# Fitting a minibinder to a greasy, charged surface

How do you cover a greasy patch that has charges around it? Nonpolar side chains gain from being shielded from water, while charged ones pay for leaving it unless they find a partner. That is the problem posed by this site on a probable nicotinate-nucleotide adenylyltransferase from a Deltaproteobacteria bacterium.

Here is the target: MRIALFGGSFNPPHLGHVGFCRLLLEGGSPQPPHPGKEREGEKGSEQPEGERLPAIEAVWMIPCYTHPFGKPLAPFEDRLAMCERAIPGELTGRIVVSAVEAEIRTGRTIDLIRHLLGRHPEHTFFFAVGSDILDEVHRWKDFGEIRALVPLIVIPRVGWEKGGAHAPLPDIRSREIRRRIAAGEPYRDLVPPAVADYIEERGLYR

And here is our starting binder, 75 residues long: MNFEFETIDEFFEHMPEVLEEIGDNITEEEYDRLEDKFIELLIAYSQLGGASKEELKEKLKEASEYLKELYEKYQ

The predicted pose of the binder on its target:
């Protein structure tokens, strides 16, 4: 299968993360293409190779085991549970939550990728990048070696635009959600309802 | 520390060490701005939106200069 690897802290997961997964699954599908992403400037277009997403069949959400700068995270088990609760029912089995980073004690993305390639020779992996990239910065050590093993998929945030490329993703950030929870401010419209319910039940981010 | 990175590989190899040193001090606004610089750099690297080799060098310089600015601010 063609698998997009979506690493992150997911602290908490939010509607931007869900939207990212949807875009990966929809943009590269071998299904009949969605009509009319062709632009006025298609001919002589500034749309380079790589603008179209490859045909992705599943997304693996891979919560990090520890934060790269030693900053506190909600417990790993809670972040796994929240990721599971973030999955839309219609995407069950197409979005998979994996605890695999707990098996990669080095915390290095190159070691994660080598582990997955060895364990799953039947899969083709892609490394997806879009939101919370600084939460992933420790995983960019060995960047040259990583990009030699797996293709990158880069999806820009809403509000970032060059040459007509658009990011359909909402500009939602986990640290703003955490700030709102700590301040007693409303946050539920930024996360899936089941994730918000979990946060309240567990008393997270207070 | 030298922030004149010639390649994207050099940038990402050194960036984590800088952030380990100053990351506790940077504001949320500075964090968001740095994150946007990194994403812009990766987009130019992947050539999304028609980015050229010259645009890649420009984005690498912009990200490196901002990282340097934060480093110098919070030494």
């Amino acid at each position: 299968m063609r698998i997009a690897l979506f690493g992150g802290s997911f602290n908490p997961p939010h509607l931007g993360h869900v939207g990212f997964c949807r875009l990966l699954l929809e943009g590269g599908s071998p299904q009949p293409p969605h009509p009319g992403k062709e632009r006025e400037g298609e001919k002589g277009s500034e749309q380079p190779e790589g603008e179209r997403l490859p045909a992705i069949e599943a997304v693996w959400m891979i919560p990090c085991y520890t934060h790269p700068f030693g900053k506190p995270l909600a417990p790993f088990e809670d972040r796994l549970a929240m990721c599971e609760r973030a999955i839309p029912g219609e995407l069950t089995g197409r979005i998979v939550v994996s605890a695999v980073e707990a098996e990669i004690r080095t915390g290095r993305t190159i070691d994660l990728i080598r582990h997955l390639l060895g364990r799953h020779p039947e899969h083709t992996f892609f490394f997806a990048v879009g939101s919370d990239i600084l939460d992933e910065v420790h995983r960019w050590k060995d960047f040259g070696e990583i990009r030699a093993l797996v293709p990158l998929i880069v999806i820009p945030r809403v509000g970032w635009e060059k040459g007509g490329a658009h990011a359909p993703l909402p500009d939602i950030r986990s640290r703003e959600i955490r700030r709102r929870i700590a301040a007693g401010e409303p946050y539920r419209d930024l996360v899936p309802p089941a994730v918000a319910d979990y946060i309240e039940e567990r008393g997270l981010y207070r | 520390m030298n922030f004149e990175f010639e390649t994207i590989d050099e940038f990402f190899e050194h960036m984590p060490e800088v952030l380990e040193e100053i990351g506790d001090n940077i504001t949320e606004e500075e964090y968001d701005r740095l994150e946007d610089k990194f994403i812009e750099l990766l987009i130019a690297y992947s050539q999304l939106g028609g980015a050229s080799k010259e645009e890649l060098k420009e984005k690498l310089k912009e990200a490196s200069e901002y990282l340097k600015e934060l480093y110098e601010k919070y030494q």

Every structure and outcome here is computed, not measured.

The binder's first two helices lie across the target's Ile133, Leu134, Val137, Trp140 and Phe143, while its acidic side chains meet the target's Arg147, Arg157, Arg173 and Arg175. A script picks changes to the binder, and each trial builds on the running best.

## Trial 1: E40D + L42E + L48W

As long as E40D + L42E + L48W is included, the binder is predicted to underperform the running best. No reliable pose emerges. Binder Leu42 had nestled among target Ile133, Trp140, Phe143 and Val154, so burying a charge there is a plausible cause. Shortening binder Glu40 beside target Trp160, or enlarging the free loop residue Leu48, could also contribute.

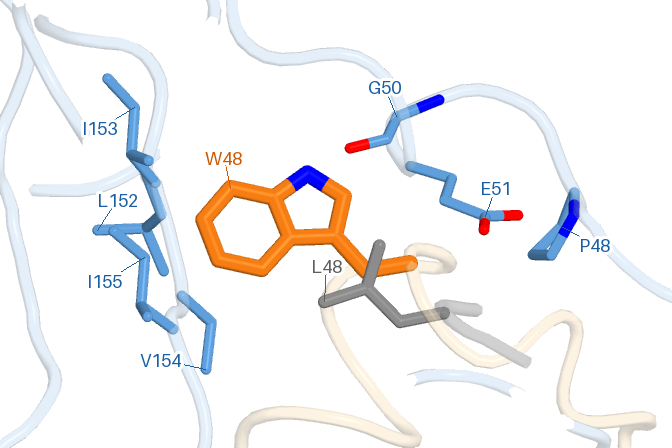
L48W near target Leu152 and Val154, with the variant laid onto the earlier pose, the old side chain gray, the new one orange and target residues blue. Here and below, any dashes link polar atoms that lie close in one sampled model; the text follows the consensus of the predictions, so the two can differ.

## Trial 2: M15W + G23D + G49N

Next comes M15W + G23D + G49N, and its predicted effect on binding is neutral. On the first helix, Trp15 extends methionine's contact with target Val137 to Leu134 and Trp140, and Asp23 forms a salt bridge with target Lys71. The loop's Asn49 makes a backbone hydrogen bond to target Arg39. But the pose shifts and the binder's Asp36 loses target Arg173, so gains and losses may cancel.

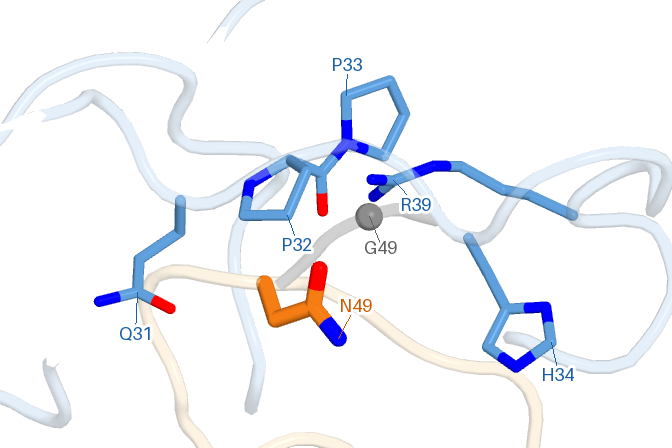
G49N near target His34 and Arg39, with the old binder laid onto the new pose.

## Trial 3: E40F + L42F + Q47L

With E40F + L42F + Q47L, predicted affinity falls. The binder cannot be placed with confidence. All these changes lie on its second helix, where Gln47 had no stable partner. Phenylalanine keeps position 42 nonpolar, but its rigid ring may not fit where leucine did, though we cannot separate that from the other changes.

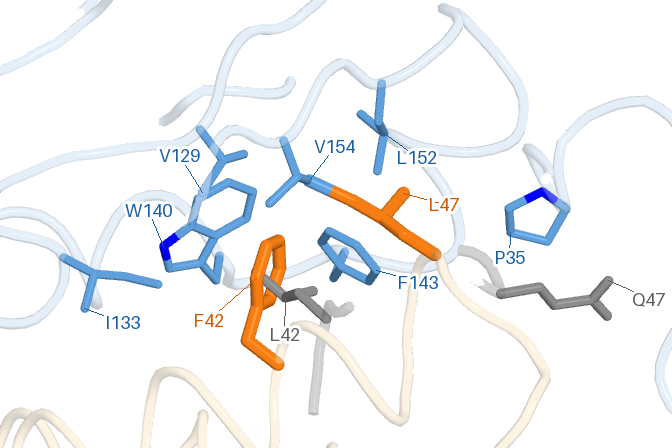
L42F and Q47L with target Trp140, Phe143, Leu152 and Val154.

## Trial 4: D32Q + L42I + G50L

Against the running best, D32Q + L42I + G50L roughly ties on predicted affinity. In a shifted pose, binder Ile42 keeps target Trp140 and Phe143 and picks up Val129, suggesting that a leucine-sized replacement fits. Gln32 gives up salt bridges to target Arg173 and Arg175 but hydrogen-bonds to Arg173, which binder Glu28 now pairs with. Leu50, in the loop, finds no lasting partner.

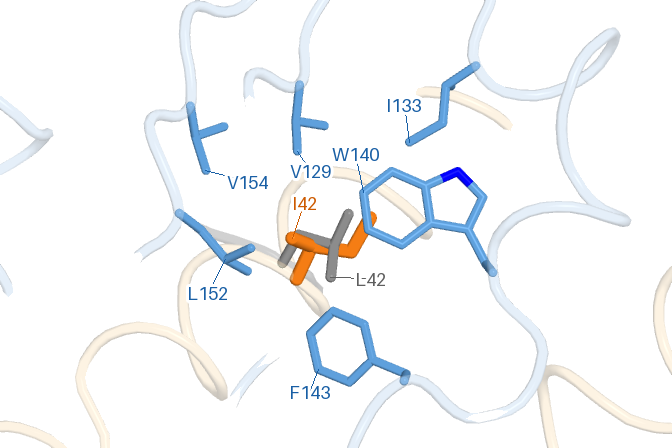
L42I among target Val129, Trp140 and Phe143.

## Trial 5: D9H + E40L + E55D

Relative to the running best, D9H + E40L + E55D seems to leave predicted complex formation about the same. As the pose shifts, binder position 9 trades its salt bridge with target Arg147 for packing against Phe143, and position 40 lets go of target Trp160. Neither old contact looks essential. Position 55, on the third helix, stays clear of the target.

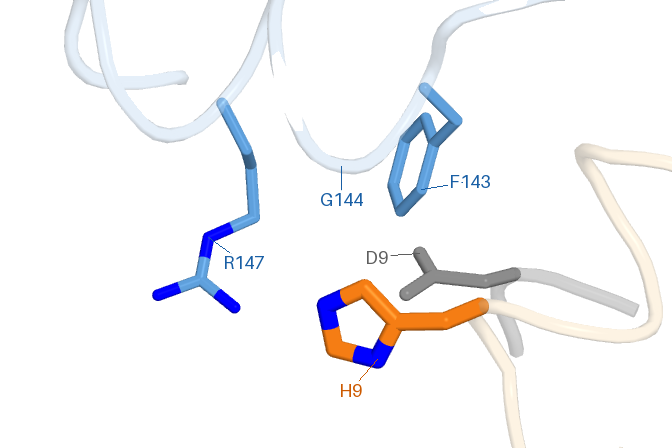
D9H beside target Phe143, Gly144 and Arg147.

## Trial 6: G23E + F38L

Once G23E + F38L is included, the binder is expected to outbind the running best. Binder Gly23 only grazed target Lys71; glutamate makes a salt bridge to it and a hydrogen bond to His138. On the second helix, the smaller Leu38 keeps target Leu134 but releases Ile133. Either the new polar contacts or an easier fit could be responsible. Both changes carry forward.

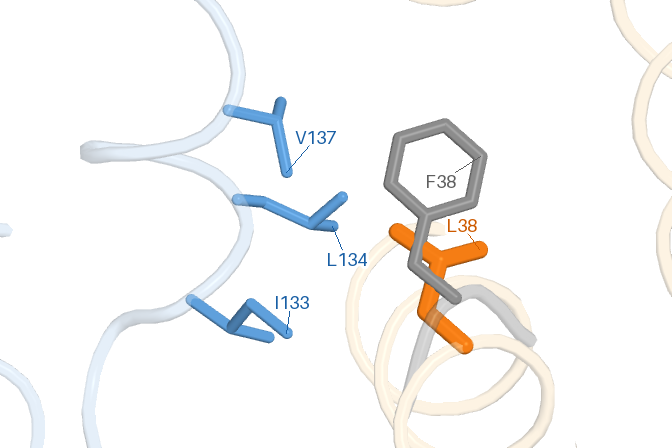
F38L beside target Ile133, Leu134 and Val137.

## Trial 7: E23D + D32G + L34E

For E23D + D32G + L34E, the predicted effect is strongly unfavorable. No dependable pose remains. Aspartate at binder position 23 was tolerated in trial 2, so suspicion falls more on the others. Gly32 removes a salt bridge to target Arg173 and may loosen the helix, while Glu34 puts charge where leucine lay against target Leu134.

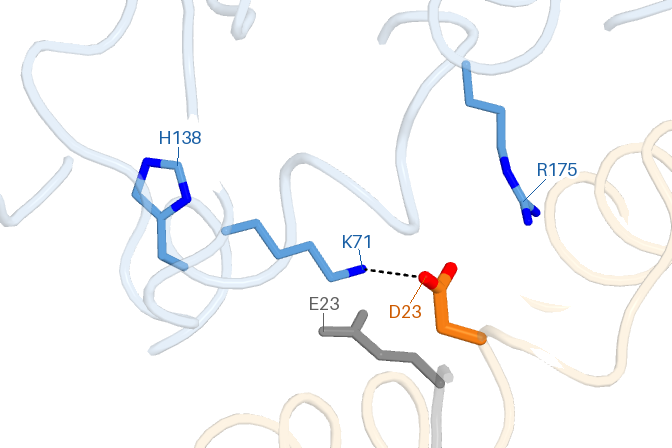
E23D with target Lys71, His138 and Arg175.

## Trial 8: E35F + L38Q + Y45K

When E35F + L38Q + Y45K modifies the binder, its computed affinity falls sharply. Again we have no trustworthy pose. Binder Glu35 had hydrogen-bonded to the backbone of target Ile133 and Leu134 while pairing with Arg157 and Arg173, and a phenyl ring can do neither. Gln38 brings polarity to target Leu134, and Lys45 puts positive charge where tyrosine hydrogen-bonded to target Arg147. Any of these could be costly.

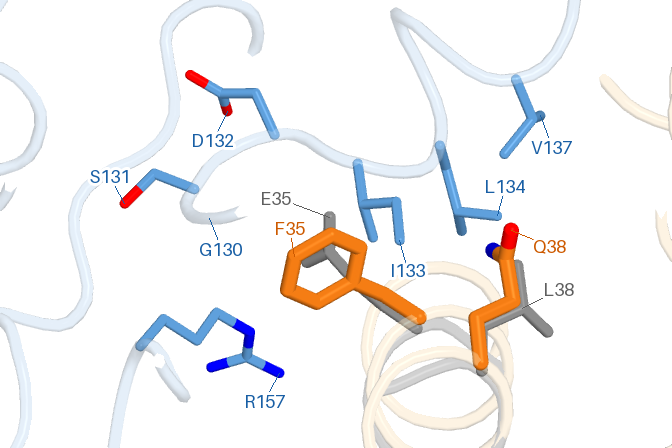
E35F and L38Q near target Ile133, Leu134 and Arg157, with the variant laid onto the earlier pose.

## Trial 9: E23N + I43W + S46Y

Against the running best, E23N + I43W + S46Y loses on predicted affinity. Binder Asn23 rests on target Phe69, giving up the links to Lys71 and His138. On the second helix, Trp43 adds target Pro32 and Val154 to its neighbors, and Tyr46 adds Leu152. The extra packing may fail to repay the lost salt bridge, or the rings may crowd this end.

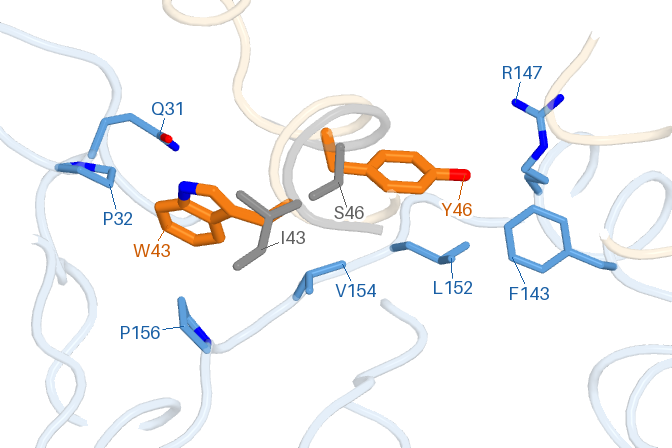
S46Y and I43W with target Pro32, Leu152, Val154 and Pro156.

## Trial 10: Y31R + L48Y

Relative to the running best, Y31R + L48Y is predicted to disfavor complex formation. Binder Tyr31 lay against target Leu134 and Arg175 and hydrogen-bonded to Asp135. Arginine keeps that packing and makes a salt bridge with Asp135, but sets its charge close to Arg175. That repulsion is a likely cost, although Tyr48, still without a stable partner, cannot be ruled out.

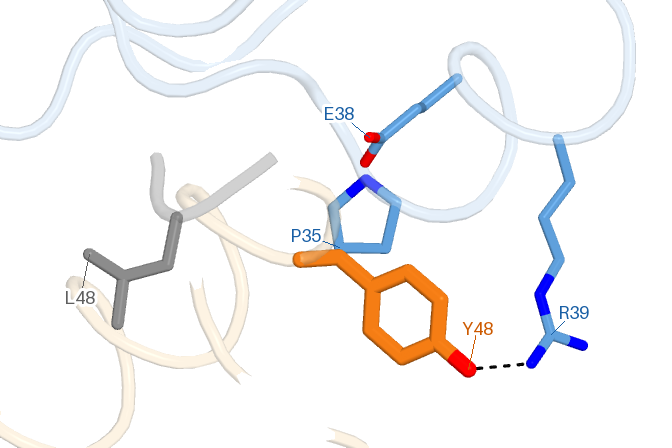
L48Y near target Pro35, Glu38 and Arg39, with the old binder laid onto the new pose.

## Trial 11: F12G + E20Q + Q47P

With F12G + E20Q + Q47P included, the binder is expected to underperform the running best. Binder Phe12 had packed against target Trp140 and Phe143; glycine leaves only glancing contact, and the pose shifts. Gln20 keeps target Phe69, while Pro47 brushes Leu152. Losing the ring is a plausible cause, and both glycine and proline can also unsettle helices.

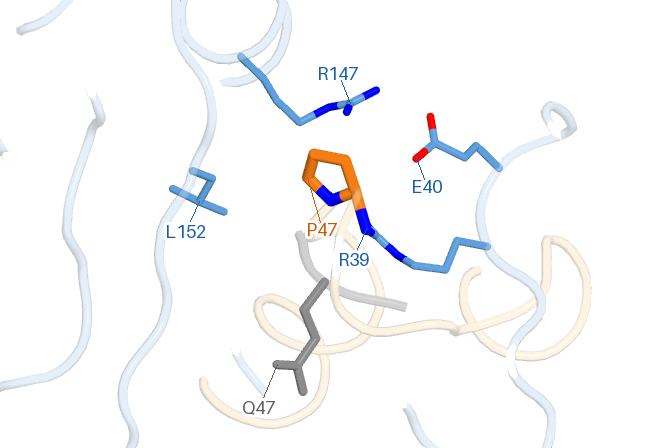
Q47P near target Arg147 and Leu152, with the old binder laid onto the new pose.

## Trial 12: A44V + S46A + G49P

Now take A44V + S46A + G49P, whose predicted effect is favorable. The pose shifts, and binder position 46 moves from target Val154 to Leu152, its backbone hydrogen-bonding to Arg147. Binder Asp9 swaps its Arg147 salt bridge for a hydrogen bond to the backbone of target Gly144. Val44 and Pro49 make no lasting contact. Alanine may steady the helix and proline stiffen the loop, but none is tested alone. All three carry forward.

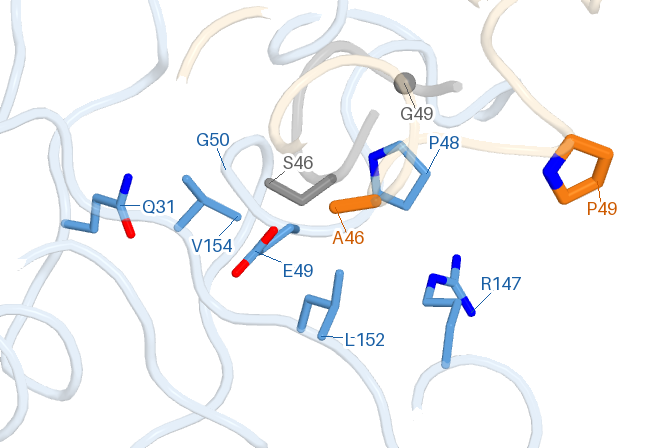
S46A and G49P with target Arg147, Leu152 and Val154.

## Trial 13: L42Y + I43W

Through L42Y + I43W, predicted affinity drops steeply. Binder Tyr42 keeps leucine's partners and adds target Val129, Ile133 and Val137, while Trp43 adds Pro156 to Val154. Yet binder Ile8 loses target Phe143, and Ile39 loses Val154. The rings may wedge their neighbors away, and the tyrosine hydroxyl may be poorly satisfied in such nonpolar surroundings.

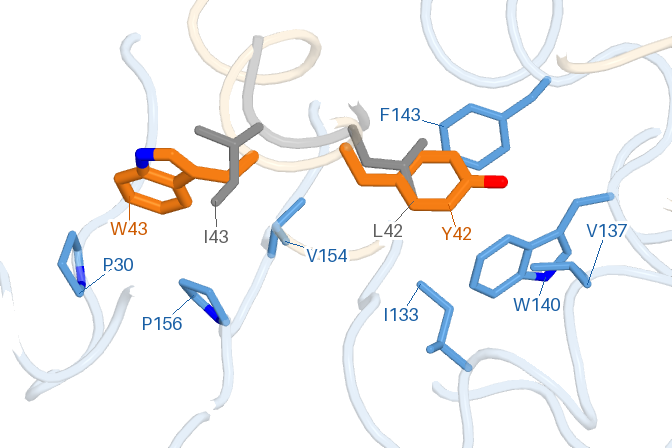
L42Y and I43W among target Ile133, Trp140, Phe143, Val154 and Pro156.

## Trial 14: I26M + L56F + K57E

Against the running best, I26M + L56F + K57E wins on predicted affinity. Binder position 26, in a loop, and positions 56 and 57, on the third helix, have no stable target contact before or after. Binder Glu20 moves from target Lys71 to Phe69, which hardly explains the gain; an effect on the binder's own fold is only a guess. All three carry forward.

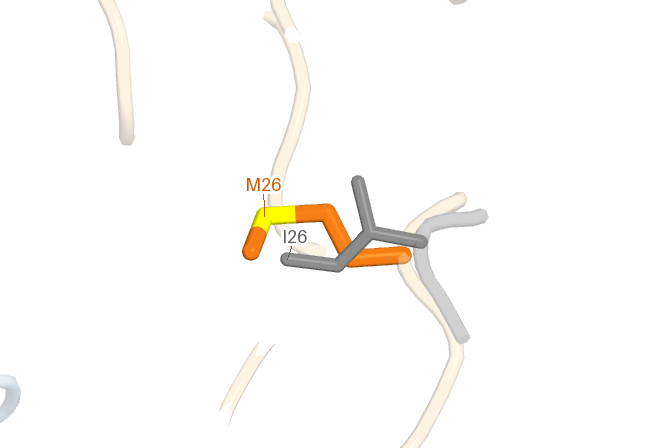
I26M, with no target residue close enough to be drawn.

## Trial 15: Q47N + A51S + K53M

Relative to the running best, Q47N + A51S + K53M leaves predicted complex formation essentially unaffected. Binder Asn47 grazes target Arg147, as glutamine did, and now His34 too. The loop's Ser51 also brushes His34, and Met53 stays clear. These positions seem too peripheral for such changes to register.

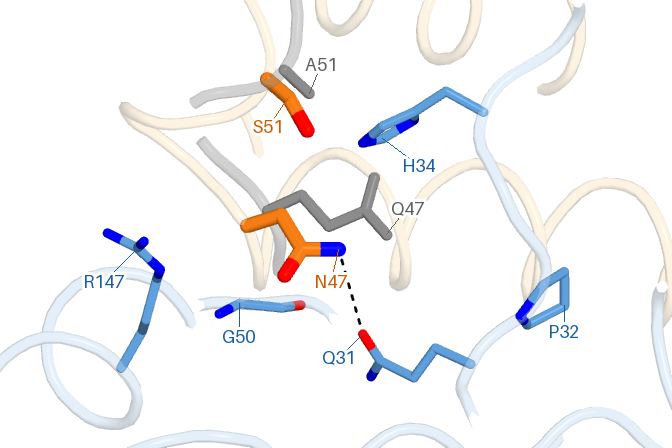
Q47N and A51S near target His34 and Arg147.

## Trial 16: I8V + E28M + D36N

As long as I8V + E28M + D36N is present, the binder is predicted to trail the running best. Binder Val8 retains isoleucine's contact with target Phe143. But Met28 gives up the salt bridge to target Arg175, and Asn36 the one to Arg157. Removing acids opposite an arginine cluster is the likeliest cost.

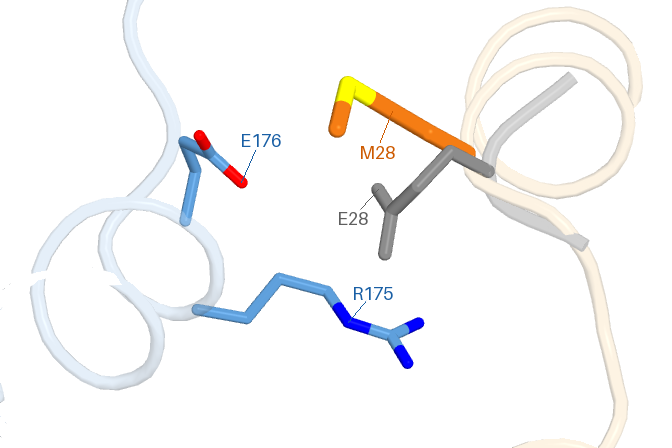
E28M beside target Arg175 and Glu176.

## The overall best

The design from trial 14 is the overall best. It carries G23E + I26M + F38L + A44V + S46A + G49P + L56F + K57E, has a confidently modelled interface, and is predicted to bind far better than the start.

Here is its sequence: MNFEFETIDEFFEHMPEVLEEIEDNMTEEEYDRLEDKLIELLIVYAQLPGASKEEFEEKLKEASEYLKELYEKYQ

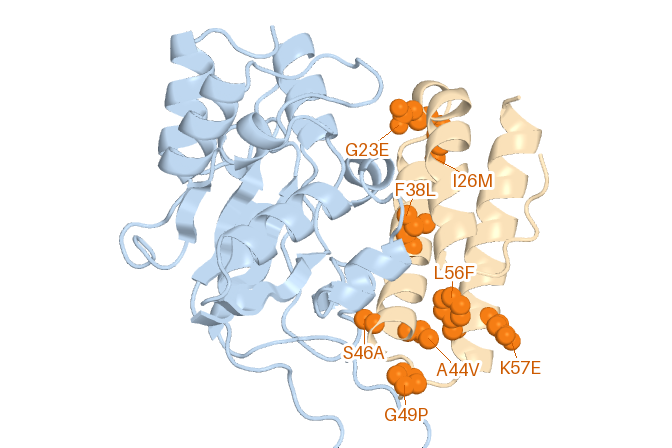
The whole final complex, with the target pale blue, the binder pale orange and side chains that differ from the start as orange spheres.

## What this target wants

Because the changes come in groups, these preferences are inferences. For the greasy patch, the predictions favor close-fitting nonpolar side chains: binder Phe12 and Leu42 on target Trp140 and Phe143, Leu34 and Leu38 on target Leu134 and Ile133, and Ile39 and Ile43 on target Val154 and Pro156. Isoleucine also appears acceptable at 42.

For the charges, they favor acids. Binder Glu35 engages both the target's backbone and its arginines, supported by Glu28, Asp32 and Asp36, while Glu23 pairs with target Lys71. Binder Tyr31 and Tyr45 suit the borders, combining packing with hydrogen bonds to target Asp135 and Arg147, and a small Ala46 fits beside target Leu152.

The predictions argue against charge at binder positions 34 and 42, bulky rings at 42 and 43, glycine at 12, positive residues at 31 and 45, and stripping away the acids that face the arginines. They favor matching size and charge to the surface over simply touching more of it.